Interviewer: The target is the HIRAN domain-containing protein from Salibacter, and the binder is a 72-residue minibinder.

Target sequence: MRQVKSTIQNWFRSEPVQQAIVFNGALCGIKRYDLPVIYHHLREGVDLTLRVEQNNSIAAYFKNFKIGYIPFSEHRTIKAMLERGFSVSCRVSRVVREKYLPTQSLEIQITA

Starting design: NIPAKDRIKMSNKRQARLISRLFELMRRAKSKRELRRLKAIARRILEIVALTDHNRGLILALIDALEEMIAD

Backbone model:
């Protein structure tokens, strides 16, 4: 009976929850952190985490590896949301990379 | 304060789109005058739209950010 209830609930699962886009743009400083073994994993849809540093910069991480920073112009917005207790989702939204070259740009989307 | 029954009902999808637009306008603002106008719009939305608790909080966070940018 528990398996049947779970299957029925999946049949009537509503549309995806709509989150607001609070930032969409390129990470800064990615060349300093471009490690090929890490950056090959970075593709559209990959989840990232955000960490606030002591100087109020906001770094983006893939697992435990720093990959860049949110543009400084946006730190007030993200900080205000975190201070109000919001959890934010951060995902890679676009990667510009040519074969055998460093990643040219890594764009992210932050939603809440 | 507008009573809850008189507030504009808006789907969660439309609320998310509205809020996304507000954050975009903040990023694109080029003057404190535009920031003050956007803050006034955000406050009006808090008064007239029946927002979820989550989305009300997002607009409050936007207003906090706008106030810091205006104070700069």
């Amino acid at each position: 009976m528990r398996q049947v209830k779970s299957t029925i609930q999946n049949w009537f699962r509503s549309e995806p929850v709509q989150q607001a886009i609070v930032f969409n743009g390129a990470l800064c400083g990615i060349k300093r952190y471009d490690l090929p073994v890490i950056y090959h994993h970075l593709r559209e849809g990959v989840d990232l985490t955000l960490r606030v540093e002591q100087n109020n910069s906001i770094a983006a991480y893939f697992k435990n590896f720093k990959i860049g920073y949110i543009p400084f112009s946006e730190h007030r917005t993200i900080k205000a949301m975190l201070e109000r207790g919001f959890s934010v989702s951060c995902r890679v939204s676009r990667v510009v990379r040519e074969k055998y070259l460093p990643t040219q740009s890594l764009e992210i989307q932050i939603t809440a | 304060n507008i009573p809850a029954k008189d507030r504009i009902k808006m789907s969660n999808k439309r609320q998310a789109r509205l809020i996304s637009r507000l954050f975009e306008l903040m990023r694109r603002a080029k003057s404190k005058r535009e920031l003050r106008r956007l803050k006034a719009i955000a406050r009006r939305i808090l008064e007239i739209v029946a927002l979820t608790d989550h989305n009300r909080g997002l607009i409050l966070a936007l207003i906090d950010a706008l106030e810091e940018m205006i104070a700069d």

No measured affinities support anything said here about binding; structures and outcomes alike are computed predictions. The first variant is K13R + A65Y. What do those positions do?

Designer: In the starting design, binder K13 on helix 1 rests against target Q18, and binder A65 on helix 3 sits against target T77, on a target helix. The pair is predicted to be strongly damaging, so the start remains the best design so far. The model finds no reliable placement for either new side chain. Tyrosine is far bulkier than alanine, so crowding at 65 is a plausible cause, though K13R changes alongside it.

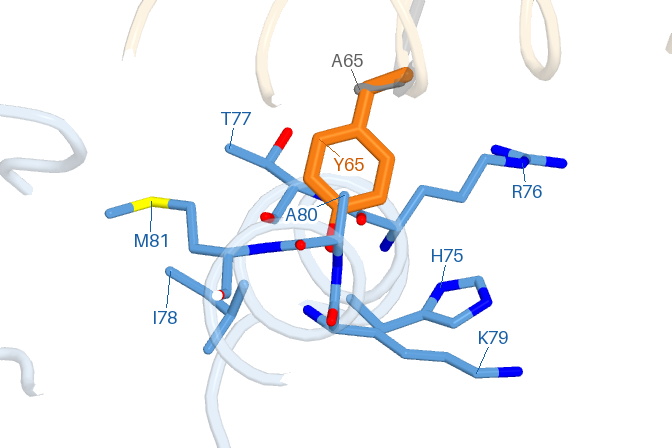
Close-up of A65Y laid onto the earlier design's pose, with the old side chain in gray, the new one in orange and target residues, including R76, T77 and A80, in blue. In every panel, a dashed line is a polar contact in that particular model; some don't hold up in repeat predictions, and the text doesn't count them.

Interviewer: Next, F23G + A61G, again on the start. What is there before the edits?

Designer: Binder F23, on helix 1, covers target V22, T77 and M81. Binder A61, on helix 3, touches target A80 and M81. With both as glycine, computed binding goes down by a large margin, and the start is kept. No trustworthy contacts can be read for either glycine. Both edits remove nonpolar surface, which probably hurts, but the variant can't say which matters more.

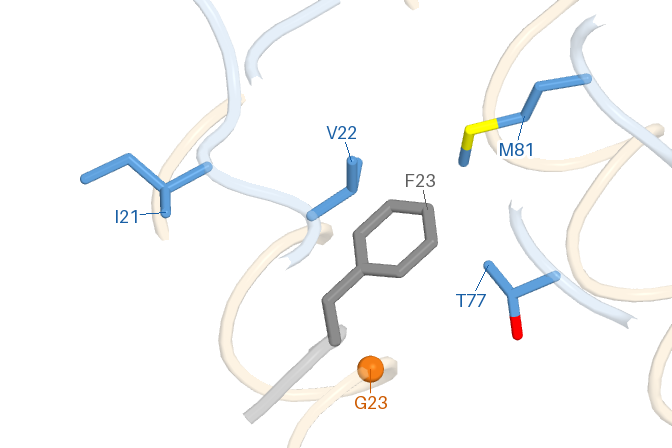
Close-up of F23G beside target residues I21, V22, T77 and M81.

Interviewer: I19R + A61Q puts larger, polar side chains on both helices. What do they replace?

Designer: Binder I19 lies against target A20, on a strand, while A61 has the A80 and M81 contacts just described. This variant ranks far lower than the start, which stays in place. Neither new residue settles into a dependable position. Placing a charge at 19 and a longer polar chain at 61, both beside nonpolar target residues, likely costs more than it returns.

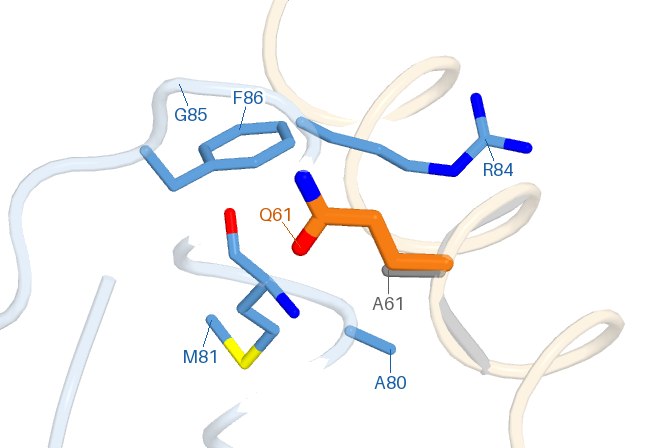
Close-up of A61Q laid onto the earlier design's pose, near target residues A80, M81, R84 and F86.

Interviewer: Then A16G + L60M. Are these contact positions?

Designer: A16 is, touching target Q18 from helix 1. L60, on helix 3, is only marginally near target R84. The outcome is a large drop in rank, and the start is still the best design so far. G16 is left with a faint approach to target A20, whereas M60 gains a proper contact with R84. Glycine tends to loosen helices, which may contribute, but the contacts alone don't explain so large a fall.

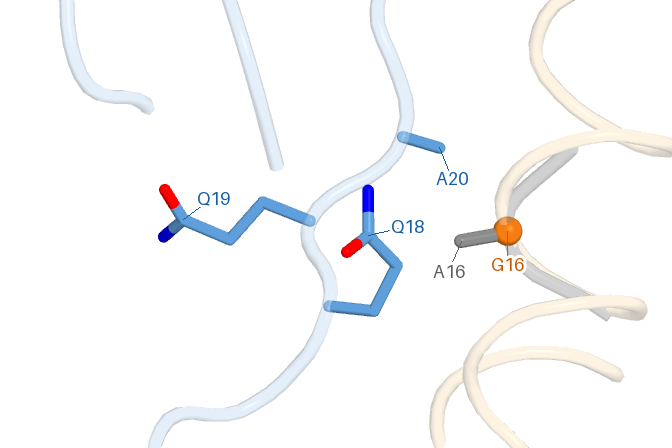
Close-up of A16G near target residues Q18, Q19 and A20.

Interviewer: What about I19F + L60A?

Designer: The old residues are familiar: I19 against target A20, and L60 just within reach of target R84. Computed binding goes down plainly, though less severely than in the variants before it, and neither edit is kept. F19 has a weaker hold on A20, A60 remains marginal at R84, and binder L58 picks up target M81. Phenylalanine is nonpolar too, so its different size and shape may be the trouble at 19.

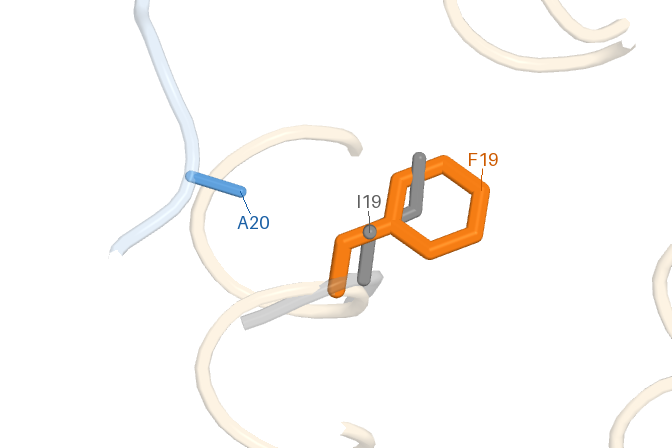
Close-up of I19F beside target residue A20.

Interviewer: A4V + D6L moves to the loop before helix 1. What do those residues touch?

Designer: Nothing on the target that lasts. Even so, the variant ranks higher than the start and becomes the best design so far, so V4 and L6 are carried forward. The new side chains have no steady target contact either. The gain can't be explained from the interface, nor divided between the two edits.

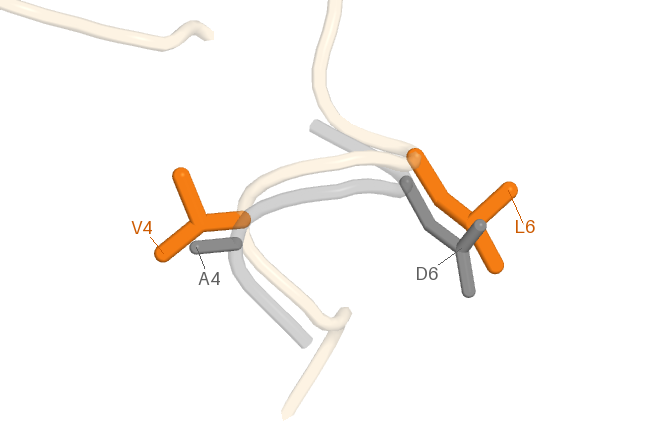
Close-up of A4V and D6L, with no target residue close enough to be drawn.

Interviewer: On top of that comes K9P + F23L. What is the situation at each position?

Designer: K9 is in the same loop, with no steady target contact. F23 now covers target V22 and T77. The pair is predicted to be advantageous, so P9 and L23 join the best design so far. L23 keeps both of those contacts. Elsewhere, binder R27 forms a salt bridge with target E74 and L58 reaches M81, while S20 loses its nonpolar contact with I21 and M26 loses T77. Leucine is smaller than phenylalanine but still nonpolar, which probably suits this patch; how much P9 adds is unknown.

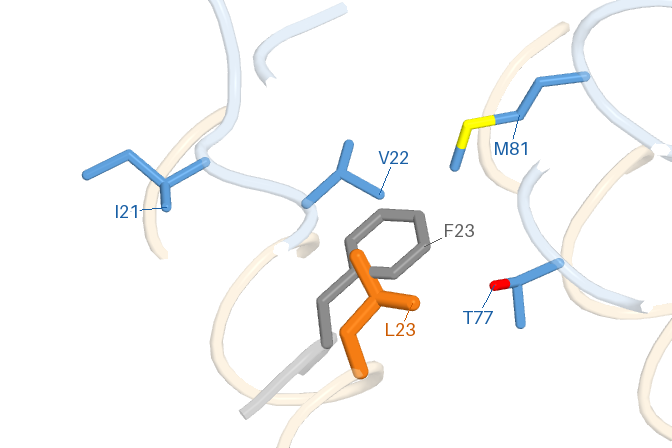
Close-up of F23L beside target residues I21, V22, T77 and M81.

Interviewer: S20L + R27K touches two polar positions on helix 1. What are they doing?

Designer: The S20 side chain hydrogen-bonds to the backbone of target I21. R27 hydrogen-bonds to the backbone of target V22 and pairs its positive charge with E74. Changing both is predicted to be severely damaging, and they are left as they were. The model gives no dependable contacts for L20 or K27. Leucine's side chain cannot hydrogen-bond, a likely loss at 20; lysine keeps the charge, so its share of the blame is less clear.

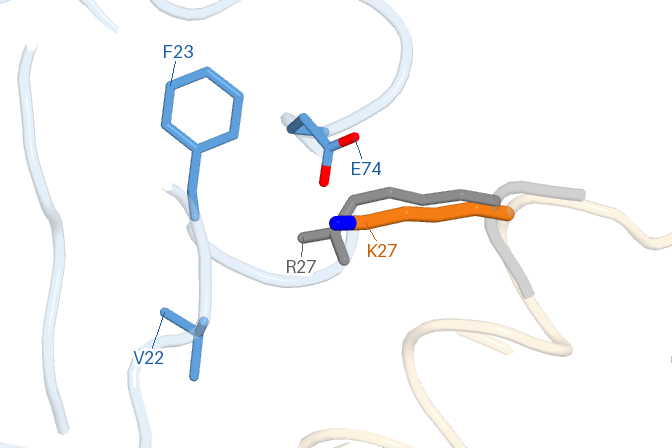
Close-up of R27K near target residues V22, F23 and E74.

Interviewer: Now D64E + E68M, on helix 3. What do the originals hold?

Designer: D64 makes a salt bridge with target R84, and E68 lies against target R76. The variant ranks far lower, and both originals stay. E64 keeps the R84 salt bridge but comes near target E83, which has the same charge. M68 still touches R76 without any charge to offer it. Either change could weaken the electrostatics, and the variant doesn't separate them.

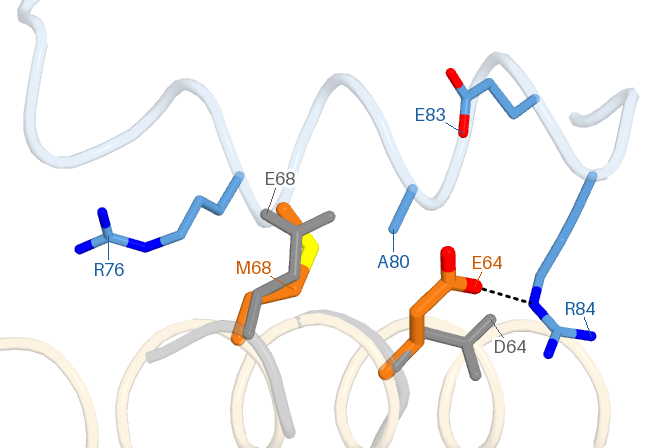
Close-up of D64E and E68M with target residues R76, A80, E83 and R84.

Interviewer: L23F + L58E restores the starting residue at 23 and puts an acid at 58. What does L58 touch?

Designer: L58, on helix 3, is in contact with target M81, F86 and A112, while L23 covers V22 and T77. Computed binding falls steeply, and the two leucines remain. Neither new residue has a reliable placement. A negative charge fits poorly among those nonpolar neighbors, so L58E is a reasonable suspect, but L23F comes with it.

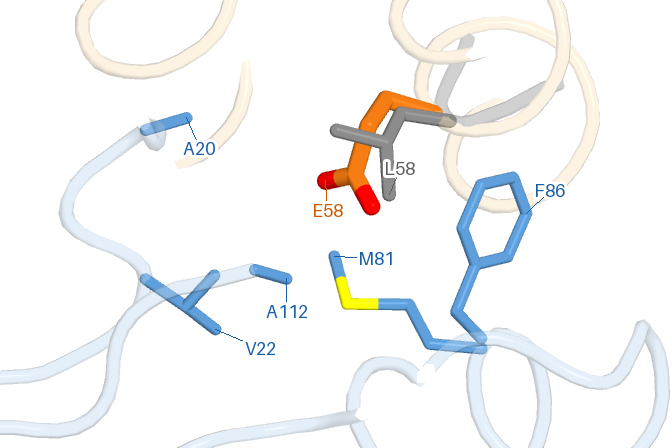
Close-up of L58E laid onto the earlier design's pose, among target residues V22, M81, F86 and A112.

Interviewer: R27E + D64Y changes both charged positions. What is at stake?

Designer: R27's hydrogen bond to V22 and salt bridge with E74, plus D64's salt bridge with R84. The result is a large predicted loss, and the best design so far is unchanged. No firm contacts emerge at 27 or 64. Glutamate would set like charge against E74, and tyrosine has no negative charge for R84, so both edits look unfavorable.

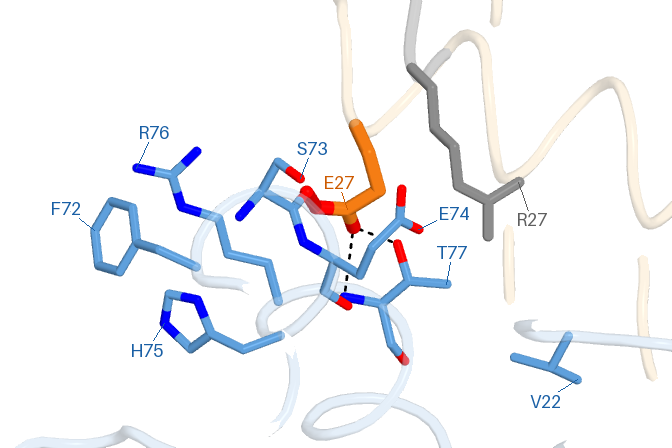
Close-up of R27E with target residues including V22, E74 and R76.

Interviewer: And I19A + A61S, two modest changes in size?

Designer: I19 is against target A20, and A61 against A80 and M81. The variant ranks lower, by a plain margin rather than a huge one, and isn't kept. A19 has only a slight hold on A20, and S61 keeps M81 but not A80. Binder M10, K13 and R14 gain target F12, V17 and P16, while A16 loses A20 and L23 loses T77. The shorter side chain at 19 probably gives up useful nonpolar contact.

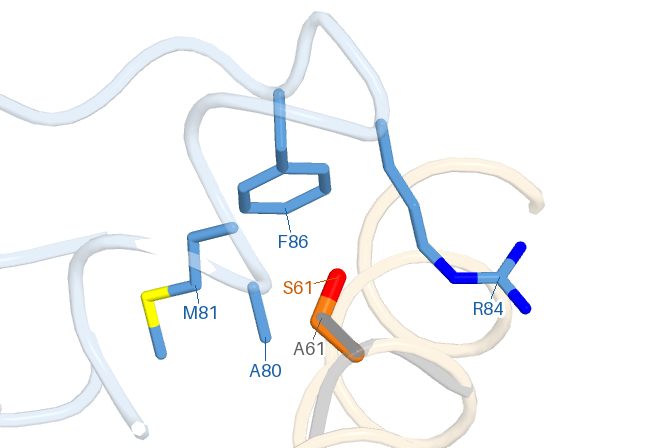
Close-up of A61S, the old binder laid onto the new pose, with target residues A80, M81, R84 and F86.

Interviewer: L58R + D64L returns to two earlier positions. What changes in character?

Designer: L58 gives up a nonpolar side chain that meets M81, F86 and A112, and D64 gives up the charge that pairs with R84. The pair is predicted to be very damaging, so both residues stay. Neither replacement is placed with confidence. A charge at 58 and the lack of one at 64 both seem mismatched to their surroundings.

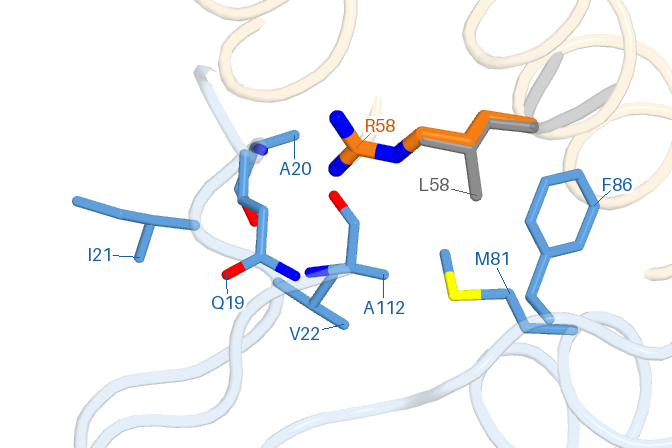
Close-up of L58R laid onto the earlier design's pose, near target residues V22, M81, F86 and A112.

Interviewer: N12L + E68D next. Where do they sit?

Designer: N12 is on helix 1, at the edge of target Q18's reach; E68 is on helix 3 against R76. The variant is predicted to be tolerated, ranking about level with the best design so far, which is retained. L12 is as marginal as N12 was, and D68 touches R76 and forms a salt bridge with it. Keeping an acid at 68 likely explains why little changes.

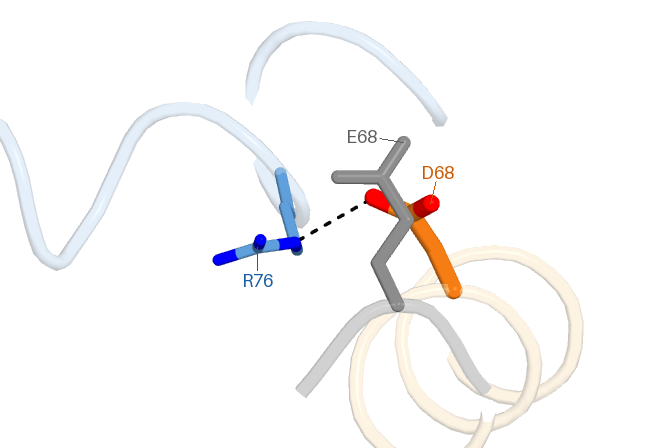
Close-up of E68D beside target residue R76.

Interviewer: What of S20T + N55Y?

Designer: S20 hydrogen-bonds to the backbone of I21, and N55, on helix 3, has no steady target contact. This variant ranks higher, so T20 and Y55 enter the best design so far. T20 keeps the hydrogen bond, since threonine also carries a hydroxyl, and Y55 adds one to the backbone of target Q18. That new bond is a plausible source of the gain, though the edits aren't tested apart.

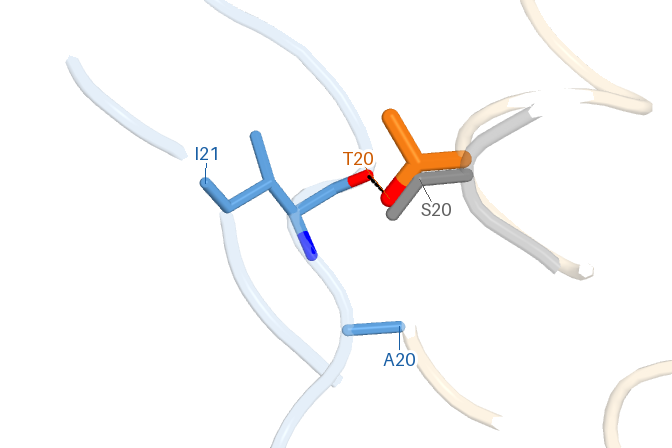
Close-up of S20T near target residues A20 and I21.

Interviewer: H54Y + G57L adds bulk on helix 3. What is there now?

Designer: H54 rests on target F86, and G57 is only loosely near R84 and F86. The outcome is a steep fall, and neither edit is adopted. Locally, Y54 touches F86 and A112, and L57 meets F86. Elsewhere, L23 loses T77, A61 swaps A80 for R84, and A65 loses R76. The added bulk may disturb the rest of the interface.

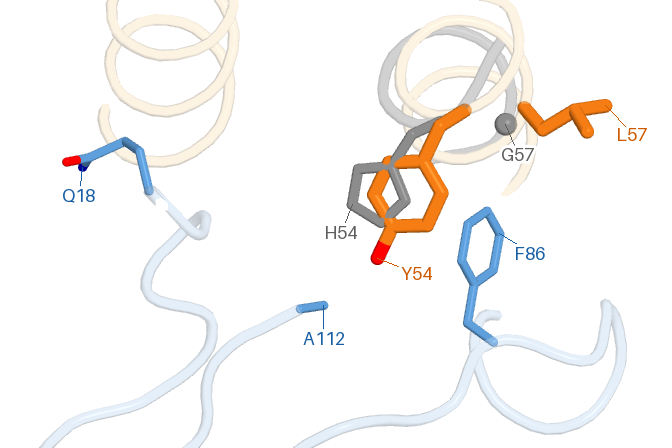
Close-up of H54Y and G57L near target residues Q18, F86 and A112.

Interviewer: And L60Q + A65L?

Designer: L60 now touches target R84, and A65 touches R76 and T77. Computed binding drops sharply, so the best design so far stands. Q60 has no steady contact; L65 keeps both of its neighbors, yet L23 loses T77, H54 loses F86 and A61 loses A80. Extra size at 65 may again be the problem, but L60Q could share the blame.

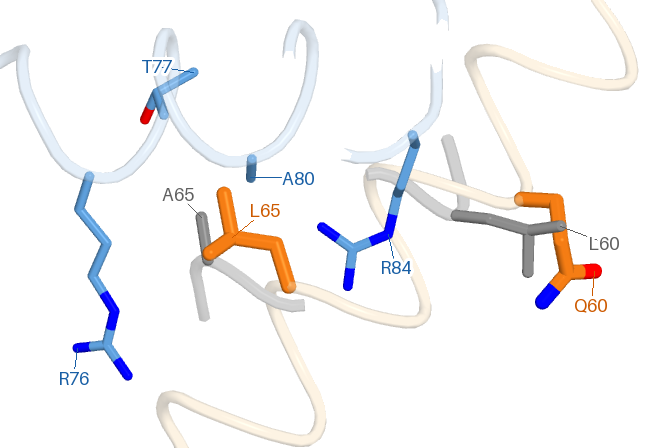
Close-up of A65L and L60Q with target residues R76, T77, A80 and R84.

Interviewer: So which design finishes on top?

Designer: The one carrying A4V + D6L + K9P + F23L + S20T + N55Y. It is predicted to rank far above the start.

Final design: NIPVKLRIPMSNKRQARLITRLLELMRRAKSKRELRRLKAIARRILEIVALTDHYRGLILALIDALEEMIAD

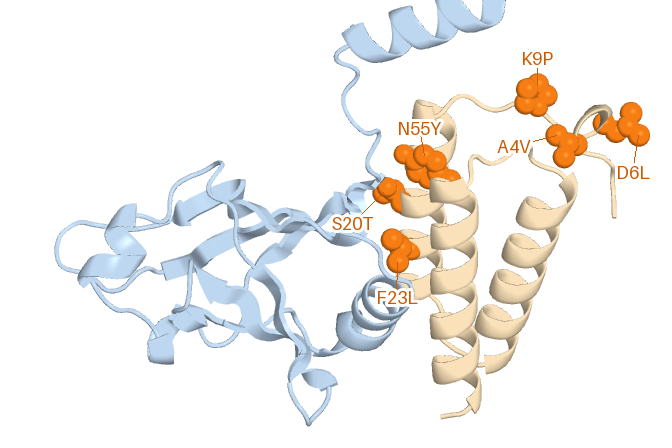
The whole final complex, with the target in pale blue, the binder in pale orange and the side chains that differ from the start as orange spheres.

Interviewer: What does this target want from a binder?

Designer: The predictions favor two helices with distinct jobs. On helix 1, they favor isoleucine at 19 against A20, since arginine, phenylalanine and alanine all appear in lower-ranked variants. Position 23 suits a nonpolar side chain over V22 and T77, with leucine in the best design. Position 20 favors a small hydroxyl residue that can reach I21's backbone, and 27 favors arginine, facing V22's backbone and E74.

On helix 3, leucine at 58 suits M81, F86 and A112, and both charged replacements coincide with large losses. Alanine is favored at 61 and 65, where every substitution tried sits in a lower-ranked variant. Aspartate at 64 answers R84, an acid at 68 answers R76, and tyrosine at 55 offers a bond to Q18's backbone.

What to avoid, then, is charge in the nonpolar patches, lost or reversed charge opposite R84, R76 and E74, and added bulk where helix 3 lies close to the target. Because edits come in pairs, most of these lessons are likely rather than proven, and the gain from the loop edits at 4 and 6 has no explanation in the contacts.